# Editing a minibinder against a Gossypium stocksii protein

The starting design is a 65-residue minibinder that rests its second and third helices, and the loop between them, on a mostly helical surface. That surface belongs to the Retrotransposon Copia-like N-terminal domain-containing protein of Gossypium stocksii, and the sequence used here may be just one domain of it.

Target sequence: MTVKLDEKSFFQWQQHVRLIVEGSKLLGFLDGTLPTPSRFVAAPDGTLTSNPDASMFVQQDKLLVSWLLSTISTSLLSCFTIAKTAYDVWTIVNWLFAASTSTKVSRVRHELHSVQKGEVSV

Starting binder: DDDDDADDADVLAELRRRYPGNFPLYRRGFRRFKRAVRRLGGNARARYSIEQQILWAAMFASALQ

Modelled complex:
Amino acid sequence: MTVKLDEKSFFQWQQHVRLIVEGSKLLGFLDGTLPTPSRFVAAPDGTLTSNPDASMFVQQDKLLVSWLLSTISTSLLSCFTIAKTAYDVWTIVNWLFAASTSTKVSRVRHELHSVQKGEVSV
Amino acid sequence: DDDDDADDADVLAELRRRYPGNFPLYRRGFRRFKRAVRRLGGNARARYSIEQQILWAAMFASALQ
Repeated sequence: MTVKLDEKSFFQWQQHVRLIVEGSKLLGFLDGTLPTPSRFVAAPDGTLTSNPDASMFVQQDKLLVSWLLSTISTSLLSCFTIAKTAYDVWTIVNWLFAASTSTKVSRVRHELHSVQKGEVSV
Repeated sequence: DDDDDADDADVLAELRRRYPGNFPLYRRGFRRFKRAVRRLGGNARARYSIEQQILWAAMFASALQ
């Protein structure tokens, strides 16, 4: 049974995807912590040549995008037309479902203002 | 259209060895992986080691469940 991302399945989908991607050693593509290889490297004679590691990185990133999109319900796919990297897809998903996070940020800001106001009153 | 199974025999044998109870699912995952690579303009055997092909077959198999 595959958990697809929709309006009701975000936490289950996120947990499932994170576990699979982490177990496959691909998590650095999602969170942006995997360094992007240089497109060119210096040969021993000082000339620049194509870096095969960069080509492989891009290929793996594009495969991960293809896989991620296959786990997303068709009703949401239009939200991802601008995504070019796995990091983009992951960022968009977290942004779409950040309503509770935005509420938490607003609550934290309110609490900070209340503390500062109380300090001034004292 | 028929990629010979002989061309992928080593990958398929390894998938059967590692996932004997679920080989049909992993074979489907492998076919999905090859298709994705072709759409990106590549060839799986030319670009990916056997271990990488096994990894991606398992990734795509998980999406089929």

All structures and outcomes here are computational, coming from a model's predictions rather than an assay.

From the binder's second helix, Phe33, Val37 and Leu40 gather around target Leu63, joined by Tyr48 from the loop. On the third helix, Trp56 lies against target Leu26, Leu63 and Leu64, while Met59, Phe60 and Ala63 meet target Trp67. Each mutant is made from, and compared with, the best design so far, called the template.

## F60N

What happens when a small polar residue replaces binder Phe60? F60N is predicted to diminish binding sharply. The phenylalanine lies against target Trp67, and with asparagine there the model cannot place the binder reliably. Losing a broad nonpolar face beside the tryptophan is a likely cause.

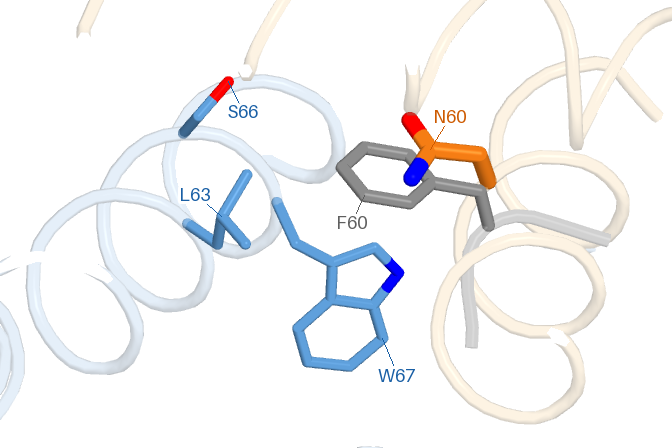
F60N, with the old side chain in gray, the new one in orange, and target Leu63, Ser66 and Trp67 in blue. These views use one predicted model apiece and draw its polar contacts as dashes; the description keeps to bonds found in a majority of the models.

## F33Y

Does a hydroxyl on binder Phe33 matter? F33Y leaves predicted binding about the same. Either ring reaches from the second helix to target Leu63, and the hydroxyl picks up no new partner, so the template keeps its phenylalanine.

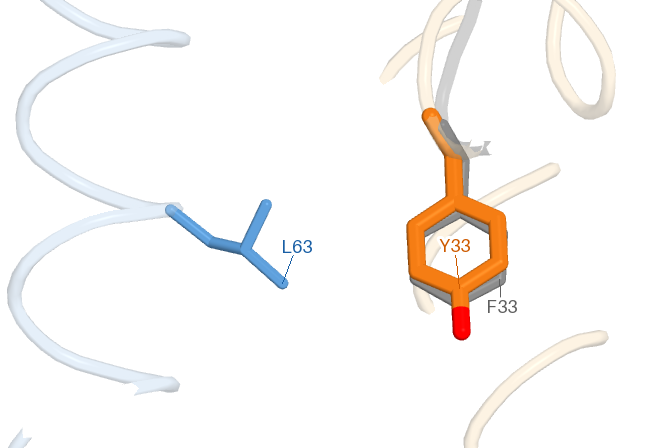
F33Y beside target Leu63.

## F60Y

What does the same hydroxyl do on binder Phe60? F60Y is predicted to diminish binding. Tyrosine keeps the contact with target Trp67 and adds hydrogen bonds to Ser66 and the Trp67 backbone, so the contacts alone do not explain the loss. Extra hydrogen bonds need not pay off, since polar groups must give up water to form them.

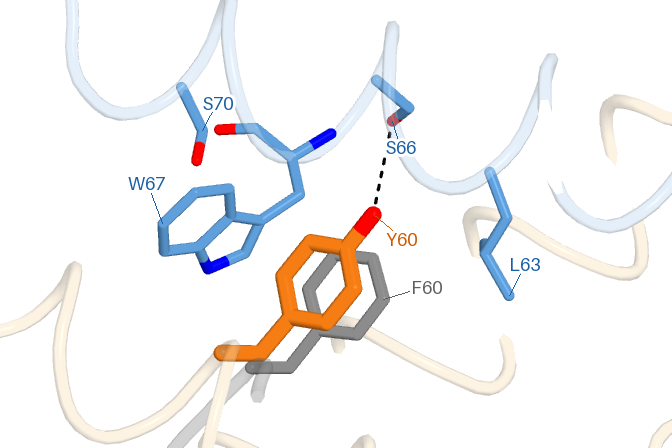
F60Y among target Leu63, Ser66, Trp67 and Ser70.

## F33V

Can valine stand in for binder Phe33? Predicted binding diminishes with F33V. The original ring touches target Leu63, whereas the mutant has no dependable docking position. Valine is hydrophobic too, but may be too short to cover that leucine.

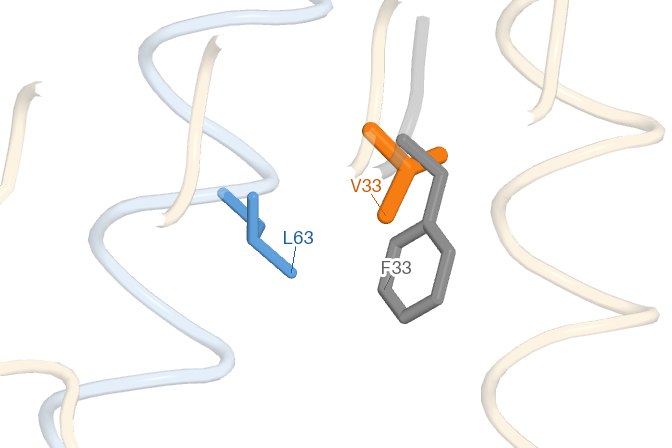
F33V next to target Leu63.

## M59G/F60V

What if two neighbors on the binder's third helix shrink together? M59G/F60V is predicted to diminish binding greatly. Met59 spans target Ile20, Ser24, Leu26 and Trp67, with Phe60 also against Trp67, and the mutant's placement is uncertain. Both edits remove nonpolar surface, and glycine may also loosen the helix, but their effects cannot be separated.

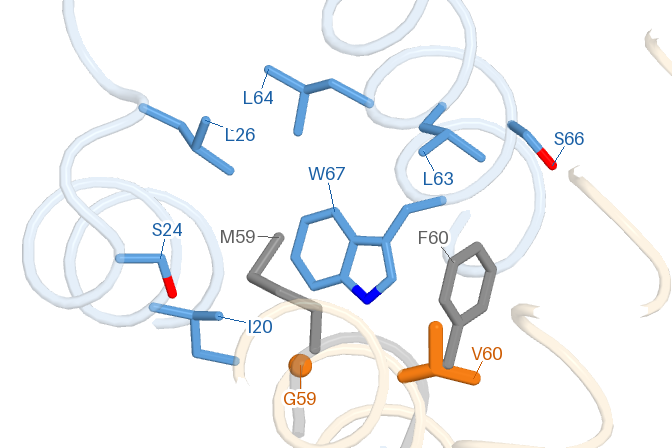
M59G/F60V laid onto the earlier design's pose, with target residues including Ile20, Ser24, Leu26 and Trp67.

## F60L

How does leucine fare in place of binder Phe60? F60L brings a steep fall in predicted binding. The ring's contact with target Trp67 gives way to a complex the model cannot settle on. Leucine is nonpolar and comfortable in helices, which suggests that this site needs more than hydrophobicity.

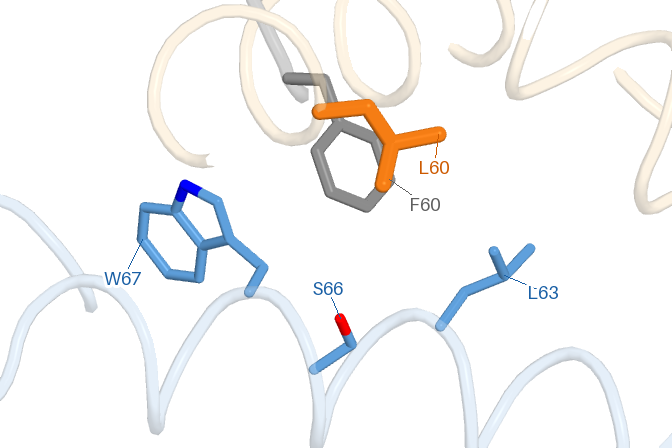
F60L near target Leu63, Ser66 and Trp67.

## L40A/F60M

What comes of trimming binder Leu40 while putting methionine at position 60? Together, L40A/F60M is predicted to diminish binding severely. In the template, Leu40 leans on target Lys62 and Leu63 and Phe60 on Trp67, but the mutant yields no trustworthy arrangement. Packing may suffer on both helices, though neither edit can be blamed individually.

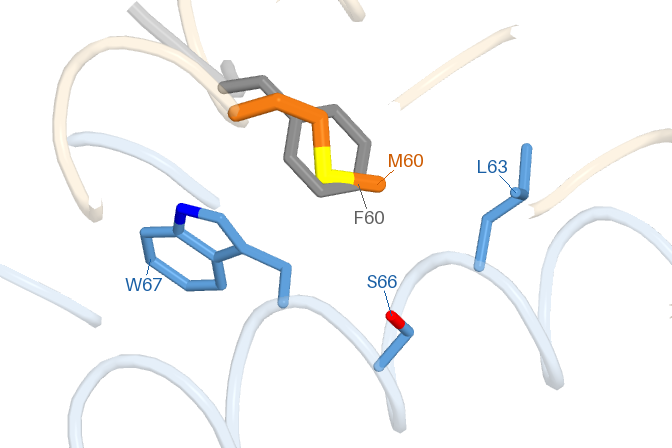
The F60M edit with target Leu63, Ser66 and Trp67.

## F60I

Would isoleucine suit binder position 60? F60I is expected to diminish binding by a wide margin. Where phenylalanine meets target Trp67, no reliable contacts can be assigned to isoleucine. Like leucine, it lacks the flat aromatic face that probably suits the tryptophan.

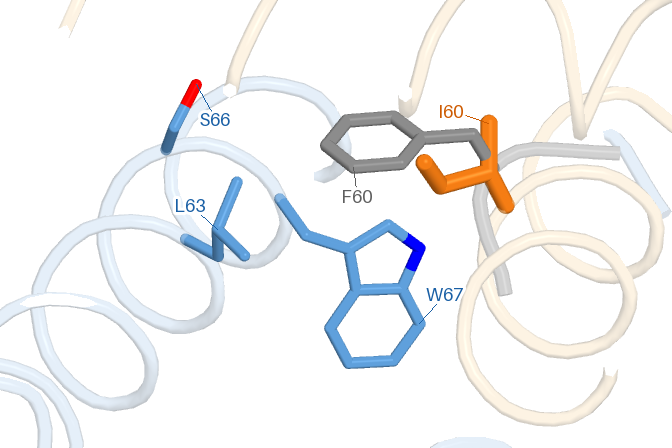
F60I alongside target Leu63, Ser66 and Trp67.

## M59Q/F60W

How does the binder respond to a polar residue at 59 and a larger ring at 60? M59Q/F60W is predicted to diminish binding sharply. Both original residues touch target Trp67, and the mutant cannot be docked with confidence. Glutamine would bring an amide toward target Ile20 and Leu26, while tryptophan needs more room. This pair alone cannot tell us which matters.

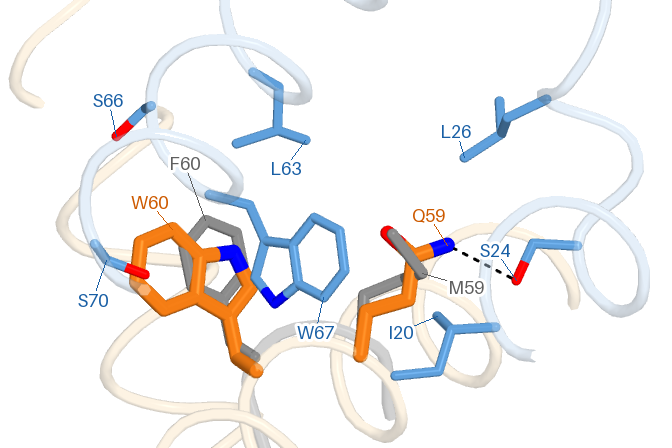
M59Q/F60W with target residues including Ile20, Leu26, Trp67 and Ser70.

## W56F/F60S

What follows from smaller side chains at binder positions 56 and 60? Predicted binding drops heavily with W56F/F60S. Trp56 normally covers target Leu26, Leu63 and Leu64, with Phe60 a turn away on Trp67. The mutant has no clear bound position, plausibly because so much ring surface is gone, although each edit's share is unknown.

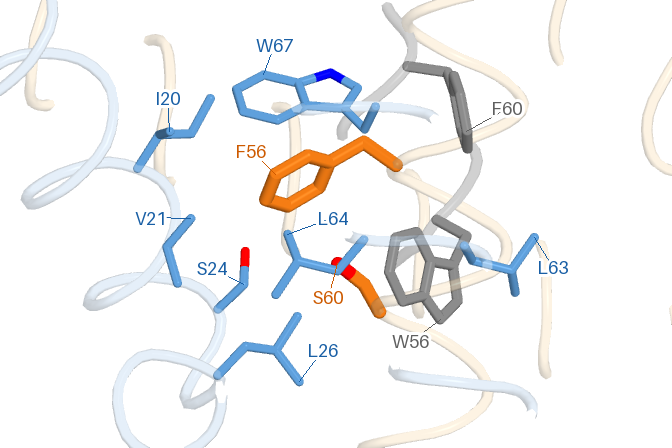
W56F/F60S with target residues including Leu26, Leu63, Leu64 and Trp67.

## M59N

What does changing binder Met59 alone reveal? M59N is predicted to diminish binding greatly. Methionine stretches across target Ile20, Ser24, Leu26 and Trp67, and with asparagine the binder's placement becomes doubtful. A short polar side chain appears to be a poor match for this largely greasy patch.

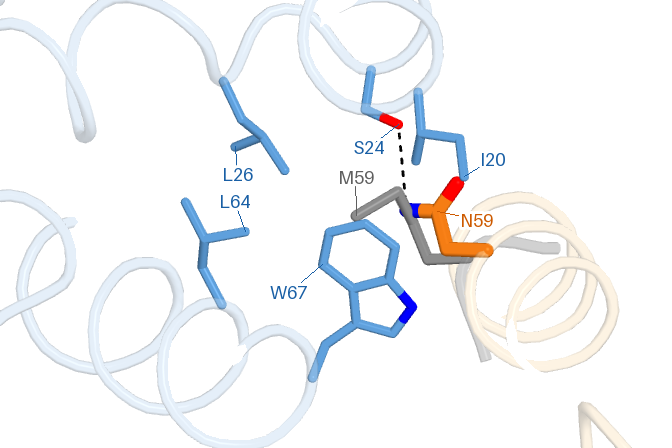
M59N amid target Ile20, Ser24, Leu26, Leu64 and Trp67.

## L40W

Is more bulk useful at binder Leu40? L40W is predicted to diminish binding. Leucine fits against target Lys62 and Leu63, while the tryptophan mutant finds no convincing fit. Crowding is a reasonable guess, but there is no firm structure to confirm it.

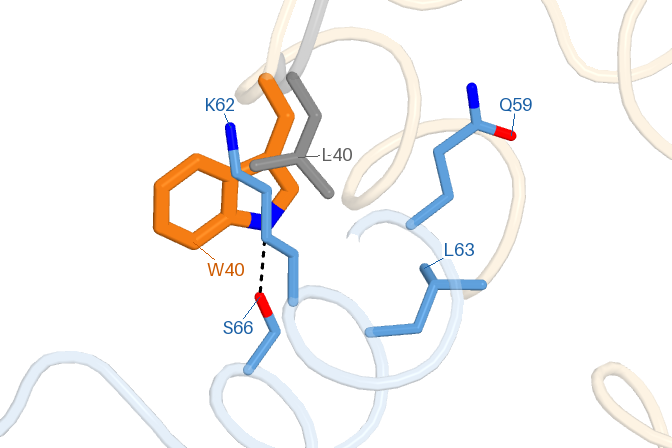
L40W near target Gln59, Lys62, Leu63 and Ser66.

## R47H

How does histidine do in place of Arg47 in the binder's loop? The model expects R47H to diminish binding. Arginine only grazes target Met56 and Gln59, yet replacing it with histidine leaves the docking uncertain. Such faint contacts do not explain the result.

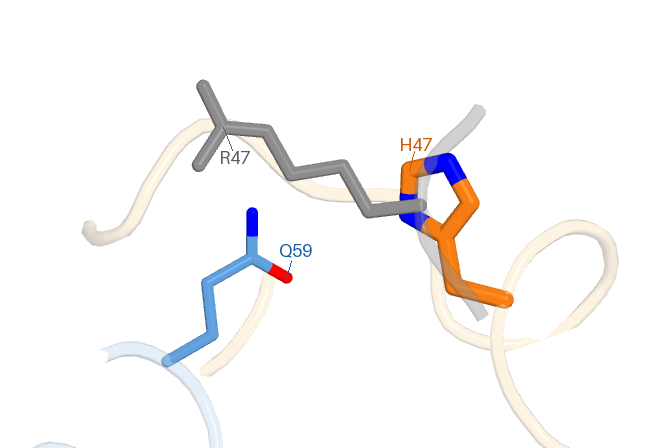
R47H beside target Gln59.

## F33I

Can isoleucine do the job of binder Phe33? With F33I, predicted binding diminishes steeply. The ring on target Leu63 is gone, and no dependable complex emerges. Isoleucine and valine both branch near the backbone and lack a ring, which may explain why both trail phenylalanine and tyrosine, though not why isoleucine loses more.

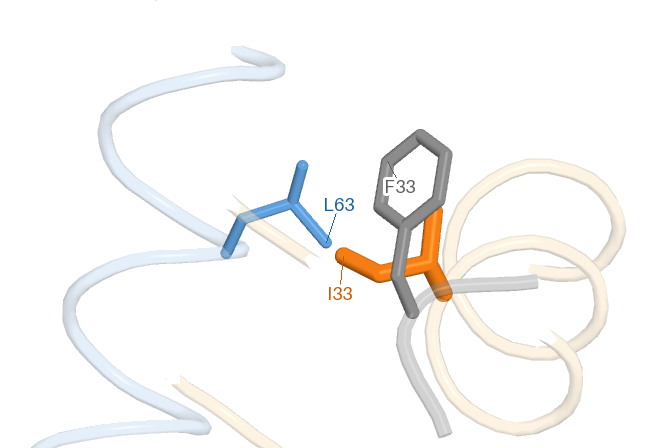
F33I next to target Leu63.

## R47N

What does asparagine offer at binder position 47? R47N is predicted to boost binding. Where arginine merely brushes the target, Asn47 nestles against Met56 and hydrogen-bonds to Gln59. Binder Tyr48 gains a hydrogen bond to the same glutamine.

Histidine also removes arginine's long charged side chain and fares worse, so the benefit probably comes from the amide's particular reach and geometry. This mutant replaces the starting design as the template.

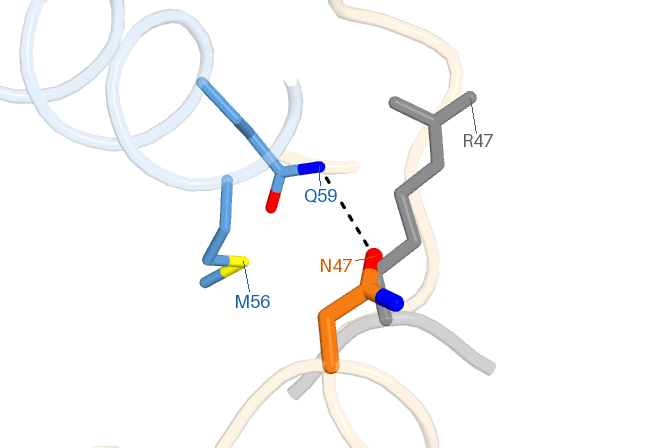
R47N with target Met56 and Gln59.

## G42Y

What happens when Gly42 in the binder's loop acquires a ring? G42Y is predicted to diminish binding. Tyrosine presses on target Gln59, which glycine hardly reaches, but binder Asn47 and Tyr48 both lose their hydrogen bonds to that residue. Tyr48 also comes away from target Met56. The new contact seems to cost more than it returns, and Gly42 stays.

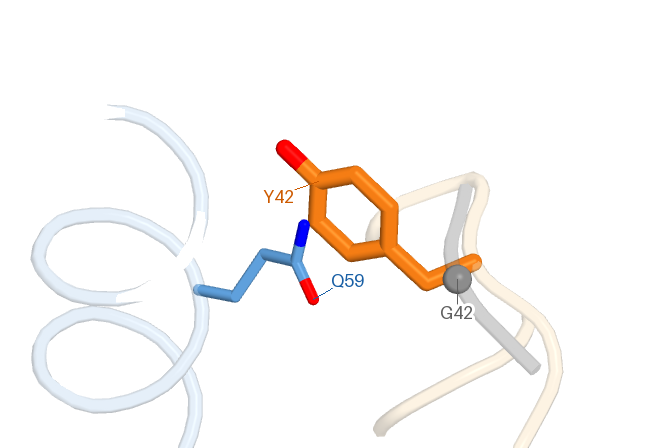
G42Y beside target Gln59.

## Y48F/L55M

What is the effect of removing binder Tyr48's hydroxyl while changing Leu55 to methionine? The pair Y48F/L55M is predicted to boost binding. Phe48 remains against target Met56, Gln59 and Leu63, giving up tyrosine's contact with Gln60 and its hydrogen bond to Gln59. On the third helix, Leu55 has no consistent partner in the current template, whereas Met55 reaches target Ser24 and Leu26.

Elsewhere, binder Trp56 gains contact with target Gln60, and binder Phe60 loses touch with target Leu63. Methionine's flexible reach may help, but neither edit is tested alone. Both join R47N in the template.

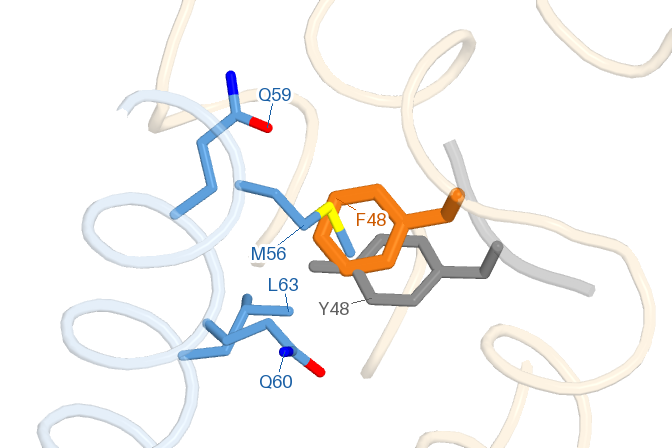
The Y48F edit among target Met56, Gln59, Gln60 and Leu63.

## F60W

How does tryptophan at binder position 60 fare as a single edit? On this template, F60W is predicted to boost binding, and it is carried forward. Phenylalanine touches only target Trp67, while the larger ring also covers Ser66 and Ser70. Binder Ser62 now meets target Ile20 and binder Ala63 regains its contact with Trp67, although binder Trp56 no longer packs against Gln60.

Tryptophan probably helps by keeping an aromatic face and extending it along the target helix. That casts suspicion on M59Q in the earlier M59Q/F60W mutant, though the template has also changed since then.

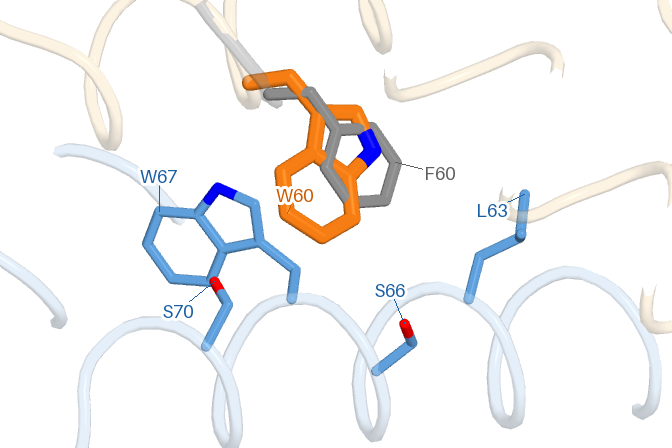
F60W with target Leu63, Ser66, Trp67 and Ser70.

## Q65E

Does an acidic side chain on the binder's last residue make a difference? Predicted binding is essentially unchanged by Q65E. In this template Gln65 only skims target Met1 and Thr2, while Glu65 forms a backbone-to-backbone hydrogen bond with Met1. A bond between chain ends may be too fleeting to count for much, and the edit is not kept.

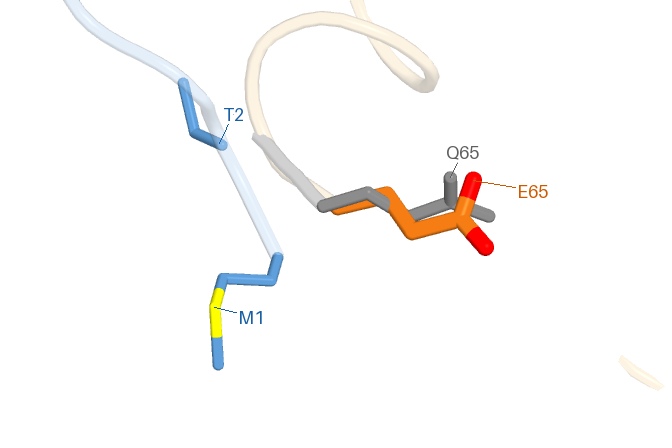
Q65E near target Met1 and Thr2.

## The resulting design: R47N/Y48F/L55M/F60W

The best design overall carries R47N/Y48F/L55M/F60W. It is predicted to bind far better than the starting design, and its interface is modelled with confidence.

Final binder: DDDDDADDADVLAELRRRYPGNFPLYRRGFRRFKRAVRRLGGNARANFSIEQQIMWAAMWASALQ

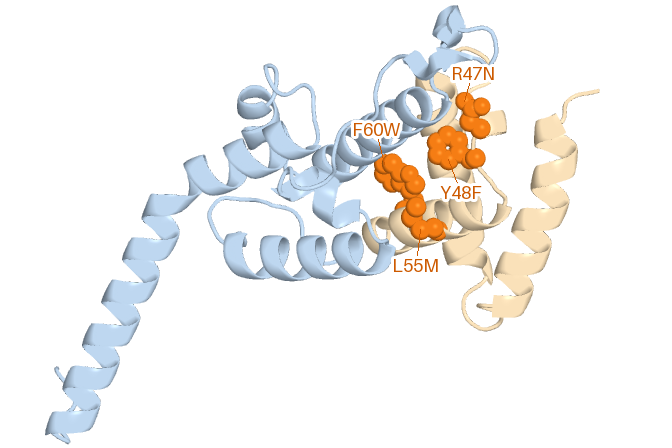
The whole final complex, with the target in pale blue, the binder in pale orange and the side chains that differ from the start as orange spheres.

## What this target wants from a binder

The predictions favor broad, mostly nonpolar coverage of target Leu63, Trp67 and the patch around Ile20 and Leu26. The binder's third helix supplies much of it: Trp56 covers the leucines and hydrogen-bonds to target Gln60 in the final model, Met59 bridges Ile20 and Trp67, and Trp60 extends across Ser66, Trp67 and Ser70. Position 59 appears to need a long nonpolar side chain. Position 60 does best with tryptophan, followed by phenylalanine, with tyrosine behind both.

On the binder's second helix, the model prefers phenylalanine or tyrosine at 33 and leucine at 40, both against target Leu63. In the loop it favors asparagine at 47, whose small amide suits target Gln59. Binder Phe48 and Met55 are favored as a pair.

The predictions argue against asparagine at binder position 59, asparagine, leucine or isoleucine at 60, and valine or isoleucine at 33. They also disfavor tryptophan at 40, tyrosine at 42 and histidine at 47. An added contact is best weighed against what it displaces, and an extra hydrogen bond does not by itself mean stronger predicted binding.